A proline on a strand of a bacterial CENP-V/GFA domain-containing protein marked the binding site. It followed two tyrosines, and side chains from both CDR1 and CDR3 of the starting nanobody rested against it. All structures here were computed, and every verdict on binding came from a prediction of the interface rather than a measurement.

Target: MAEEMLNTLTLQGSCHCGAVTLTLPSMPETATKCNCSLCRRLGVLCAYYPFGTVRIEGHPEHTVDYVWGDKSLRTVRCKICGCATHWEPIDGELGSRHGVNLNNFDPRLQELVKVRHFDGADTWTFID

Starting nanobody: ELQLVESGGGLVQAGGSLTVSCAASGRTEDISLMGWSRQAPGKERELVAGISVFGNTMYADSVKGRFTISRDNAKNTLYLQMNSLKPEDTAMYYCAAYTLGGGDPRDGDYFDYWGQGTQVTVSG

Co-folded model of the target and the binder:
């Protein structure tokens, strides 16, 4: 039953207007909720994959990015509807990772992942 | 259940070329990324090249322009073409696969399946 539901769930998501689409290479096992000042304002739920393994169409043509803090990451959103789509490293190389905002995917996908809470505001460690 | 078997290693003179191969068998449909790592004696294992299920390739700076990774999906075989070889390329070359679901890779290794390795020795 759960495996059959996963096989019928799309690994494809999009921003609200559809200009940016994301295709995951595999089902996410865990997702990260960070409490840092940017993440709490965005209200996002992130799954990390090896850089280059998530297919993202409409980027960079229909996206804008935001770089803040230590300037190691780009936070990317759709320039039309504003939905946060993903995070990527400034210097994306072999061994690096990018994050995907799972809120752009079917809500049933999120029911199957374990949510972990990351204390990005203070200790820079997982709480749970 | 997923198995990776390397072949094609050997001895080659500096400036020469060599192709190593990796045959994948078992549950190959779960693979989202394959790659090559190498480990020279007394050194840490180093990621060399990767290729995603969508065909995106990535290389370490030390091999860019000299090495080419490719994959034959019909044969479930990964290749690393190594040109302009240097003595510094001498290492055991390991095939690796990423099959984990999305998560937080800070908790573990990048790759979750590894082959036994094939030795490449560059002389001169």

Numbering runs sequentially along each chain, not by an antibody scheme, and all changes were in the binder.

## Variant 1: Y98A+Y110W

The CDR3 changes Y98A+Y110W gave a poorer predicted binder than the start. Both tyrosines had touched target P50, and Y110 had also met target G95 and R97 and hydrogen-bonded to the S96 backbone. The variant could not be placed reliably, and the start remained the working design.

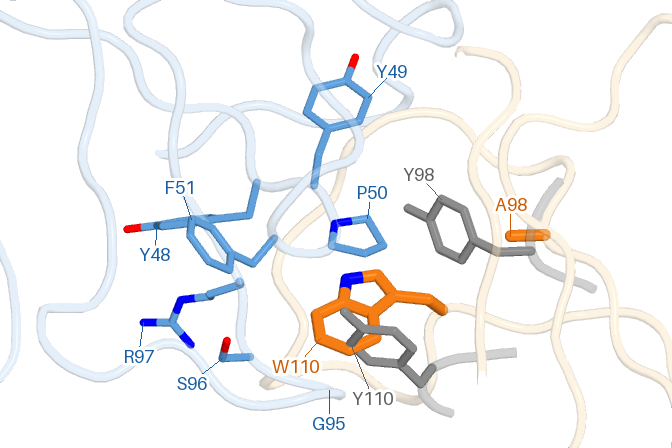
Y98A+Y110W near target P50, G95, S96 and R97, with old side chains gray, new ones orange and target residues blue. Each close-up shows one of several predicted models, with close polar atoms joined by dashes; the description keeps to bonds found in a majority of the models.

## Variant 2: G103L

With G103L in CDR3, the nanobody was a better predicted binder. Glycine had offered only a backbone hydrogen bond to target Y48. Leucine kept it and nestled against target Y48, Y49, P50 and R97. Covering this largely aromatic patch probably outweighed losses elsewhere, including the salt bridge from binder D107 to target R116. G103L was carried forward.

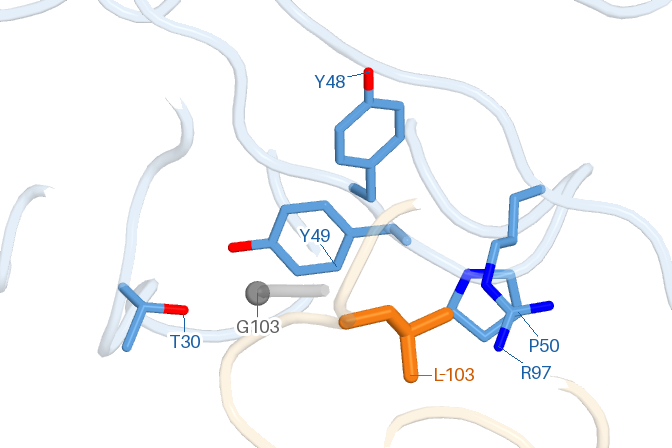
G103L beside target Y48, Y49, P50 and R97.

## Variant 3: Y98T

Y98T, in CDR3, produced a far poorer predicted binder than the working design and was dropped. The tyrosine had lain against target P50, and with threonine no dependable complex emerged. Aromatic rings pair well with proline, and a short side chain probably could not supply the same surface.

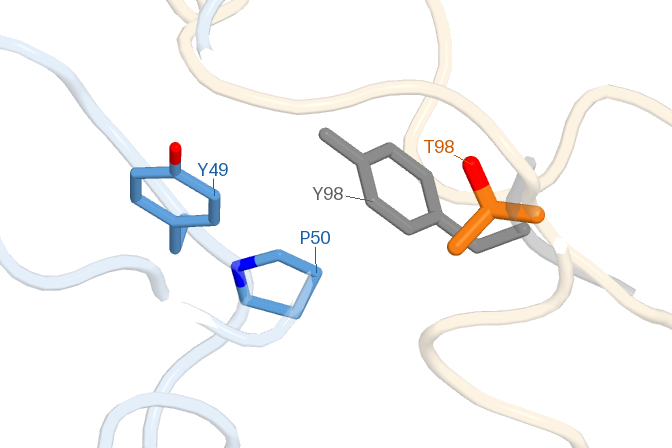
Y98T beside target Y49 and P50.

## Variant 4: Y98V+D107L

The CDR3 variant Y98V+D107L was a far poorer predicted binder. Valine still reached target P50, and L107 met target R116 and F126, whereas aspartate had only grazed R97. However, binder L103 no longer rested on target Y48 and Y49, suggesting that the new contacts came at the expense of more valuable ones. Neither change was kept.

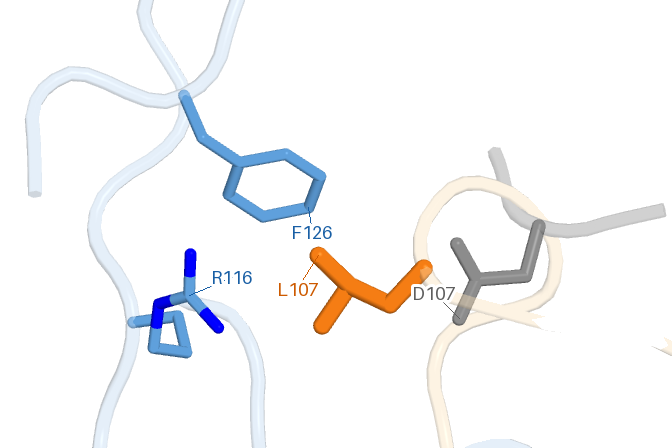
D107L near target R116 and F126, with the old binder superimposed on the new pose.

## Variant 5: Y98I+L103Q

Combining Y98I+L103Q in CDR3 made a much poorer predicted binder, which was discarded. Both original residues had touched target P50, and without them the binding arrangement was uncertain. Either losing the ring or bringing a polar amide to the target's tyrosines could have been responsible.

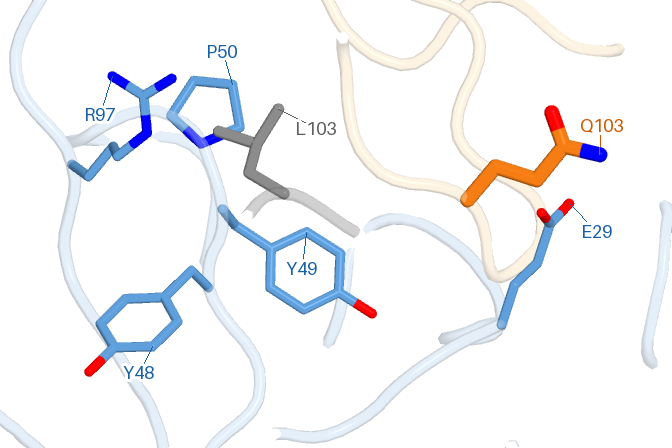
L103Q near target Y48, Y49, P50 and R97, with the variant overlaid on the earlier pose.

## Variant 6: L33S+R106L

L33S+R106L, spanning CDR1 and CDR3, was a far poorer predicted binder. L33 had covered target P50 and T53, while R106 had lain against target F118 and W124. No trustworthy placement was found. Serine offers little nonpolar surface, and leucine lacks arginine's attraction to aromatic rings, so either may have hurt. Both were dropped.

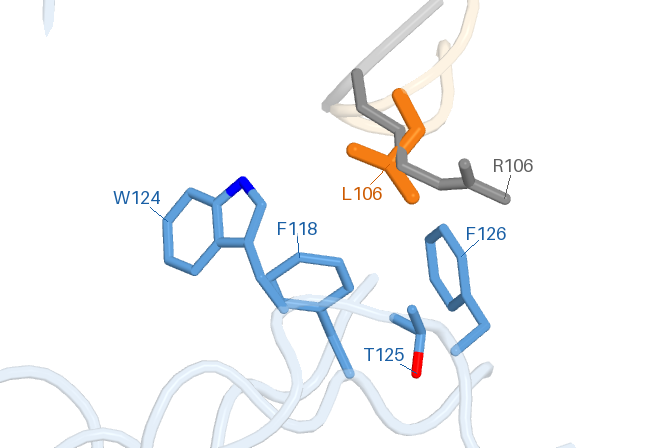
R106L beside target F118, W124 and F126.

## Variant 7: S32Y+F54E

Pairing S32Y in CDR1 with F54E in CDR2 yielded a much poorer predicted binder, with no reliable model of the complex. S32 had touched target P25, and F54 had spread across target T23, L24, P25 and R55. A carboxylate may have replaced that ring badly, or tyrosine may have crowded its neighbours. The working design stood.

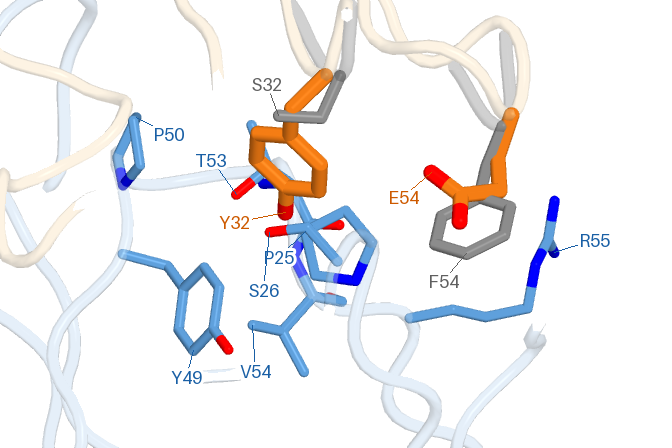
S32Y+F54E near target P25, S26, T53 and R55, with the variant overlaid on the earlier pose.

## Variant 8: S32I+D107G

S32I+D107G, in CDR1 and CDR3, gave a better predicted binder. Where serine had met only target P25, isoleucine also reached S26 and T53. Binder position 107 merely brushed target R97 before and after. The added nonpolar surface was a plausible cause, although glycine may also have relaxed CDR3. Both changes joined G103L in the working design.

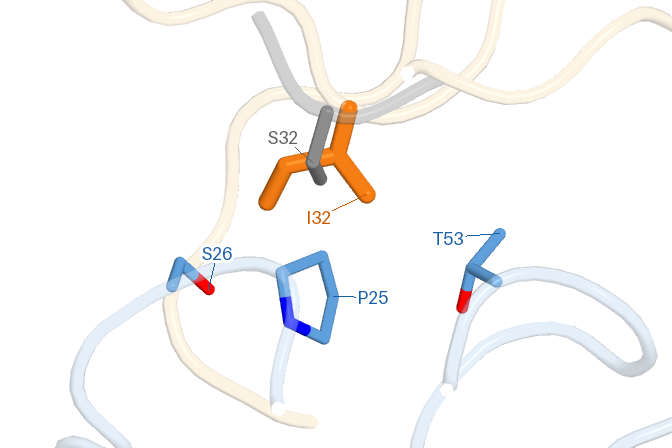
S32I beside target P25, S26 and T53.

## Variant 9: D104I

The CDR3 change D104I left a far poorer predicted binder and was rejected. Aspartate had touched target F126 and hydrogen-bonded through its backbone to target R97. The variant had no convincing fit. Because isoleucine has the same backbone groups, the aspartate's charge or its influence on loop shape probably mattered.

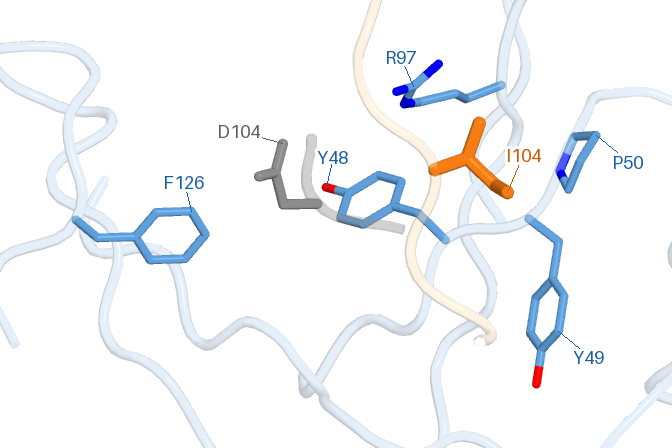
D104I near target R97 and F126, with the variant overlaid on the earlier pose.

## Variant 10: R106P

With R106P in CDR3, the design was a poorer predicted binder. Arginine had stretched across target F118, W124 and F126, but proline reached only F118. A new salt bridge between binder D104 and target R116 apparently did not make up for the lost coverage, and R106 stayed.

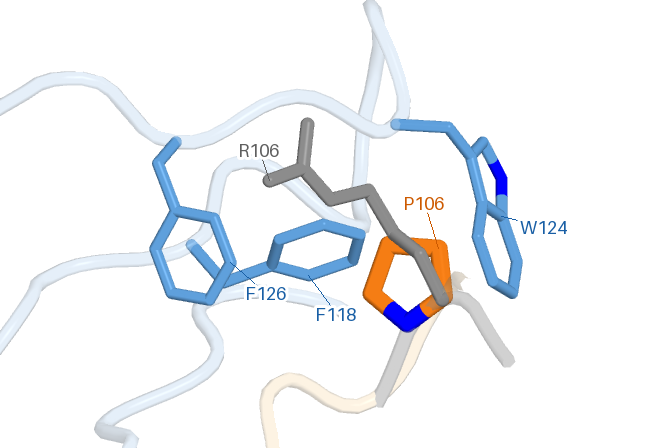
R106P beside target F118, W124 and F126.

## Variant 11: M58L+G108V

M58L+G108V, in CDR2 and CDR3, was a poorer predicted binder. Leucine retained methionine's contacts with target F51 and L94 but missed target G52. Valine lost the hydrogen bond from the G108 backbone to target R97, perhaps because it allows fewer backbone conformations. Either loss could have contributed, and neither change was kept.

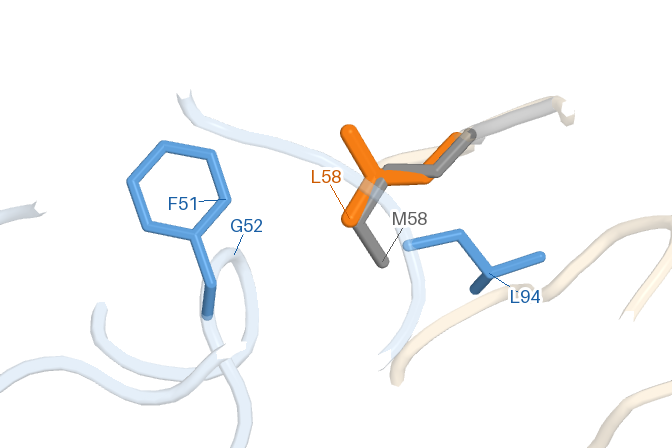
M58L beside target F51, G52 and L94.

## Variant 12: L33M+G101M

Introducing L33M+G101M into CDR1 and CDR3 gave a poorer predicted binder, which was set aside. M33 touched target P50 and T53 as leucine had. M101 preserved the backbone hydrogen bond to target E29 and added contact with M27 and E29. The contacts did not explain the decline.

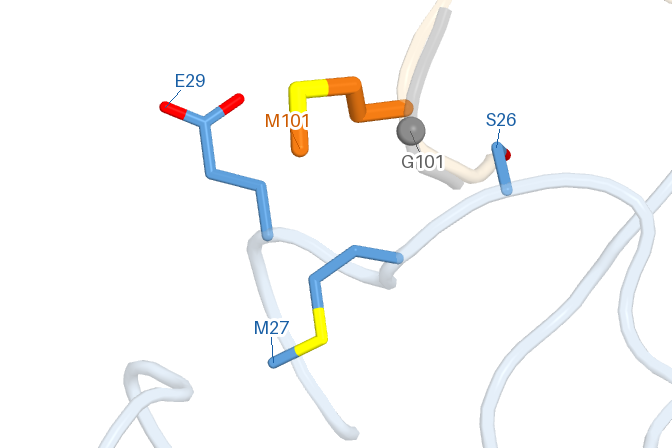
G101M beside target S26, M27 and E29.

## Variant 13: G107E

G107E, in CDR3, made a far poorer predicted binder. Like glycine, glutamate hardly reached target R97, but binder P105 lost contact with target F118. The longer side chain may have disturbed the loop, though the contacts did not account for so large an effect. G107 was retained.

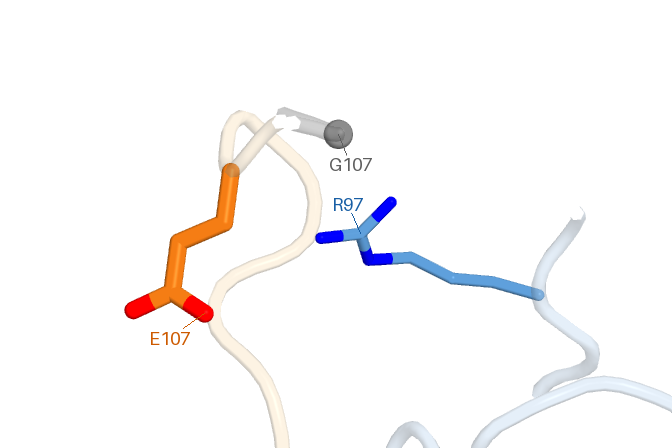
G107E beside target R97.

## Variant 14: S52G+L100S

S52G+L100S, in CDR2 and CDR3, was a better predicted binder and became the working design. Binder position 52 largely withdrew from target T53, and position 100 gave up a glancing contact with target S26. Binder Y110 moved its hydrogen bond from the backbone of target G95 to S96, while binder L103 lost its bond to target Y48. These shifts offered no clear reason for the gain.

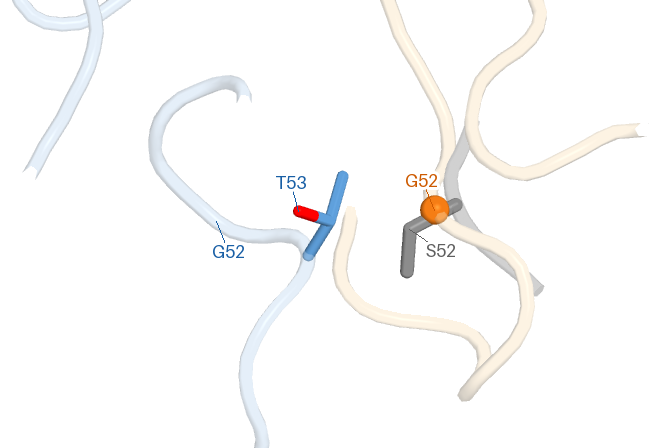
Binder S52G beside target G52 and T53.

## Variant 15: L103W+D104Y

The adjacent CDR3 changes L103W+D104Y produced a much poorer predicted binder. Tryptophan only skimmed target Y48 and Y49, where leucine had sat closely. Y104 leaned on target R97 but lacked the former hydrogen bond and F126 contact. Binder I32 and G101 also lost contacts, suggesting that the added bulk displaced the nanobody. Both changes were dropped.

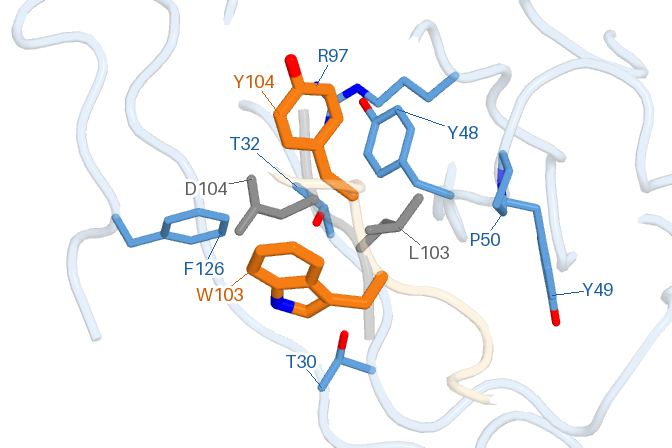
L103W+D104Y near target Y48, Y49, R97 and F126.

## Variant 16: R106W+G107I

With R106W+G107I in CDR3, the nanobody was a poorer predicted binder. Tryptophan removed a positive charge near target R116 and exchanged contact with F126 for W124. The I107 backbone bonded to target R97, which glycine had only brushed. Binder P105, however, left target T32 and F118, possibly offsetting these and other new contacts. Neither change was kept.

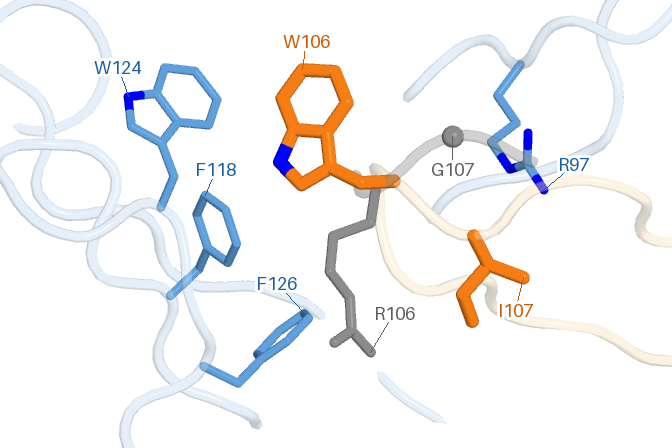
R106W+G107I near target R97, F118, W124 and F126.

## The resulting design

The best design was variant 14, carrying S32I+S52G+L100S+G103L+D107G. It was a far better predicted binder than the start, with a confidently modelled interface.

Final nanobody: ELQLVESGGGLVQAGGSLTVSCAASGRTEDIILMGWSRQAPGKERELVAGIGVFGNTMYADSVKGRFTISRDNAKNTLYLQMNSLKPEDTAMYYCAAYTSGGLDPRGGDYFDYWGQGTQVTVSG

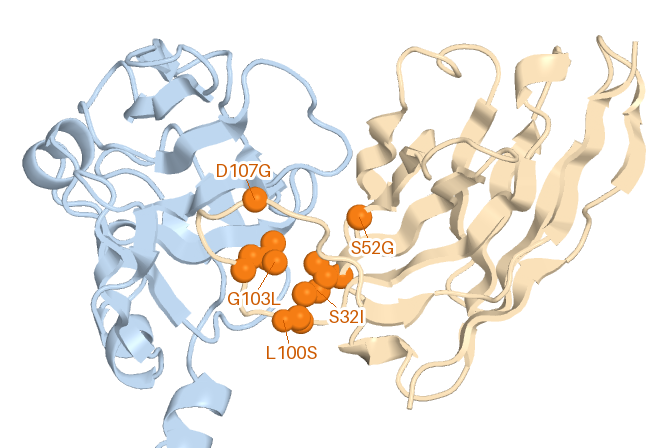
The final complex, with the target pale blue, the binder pale orange and side chains differing from the start as orange spheres.

The predictions favored surrounding target P50 with binder L33, Y98, L103 and Y110. The clearest evidence supported an aromatic ring at 98 and a medium-sized nonpolar side chain at 103, against target Y48 and Y49. Nonpolar binder residues also covered the flanks, with I32 and F54 at target P25 and M58 at target F51 and L94.

Toward target R97, F118 and F126, the predictions preferred a binder loop with aspartate at 104, a long arginine at 106 and glycine at 107. They disfavored isoleucine, proline and glutamate at those respective positions. Paired changes suggested, less directly, keeping G108 and avoiding extra bulk at 103 and 104, or any new contact that pulled binder L103 or P105 off the target's aromatic residues.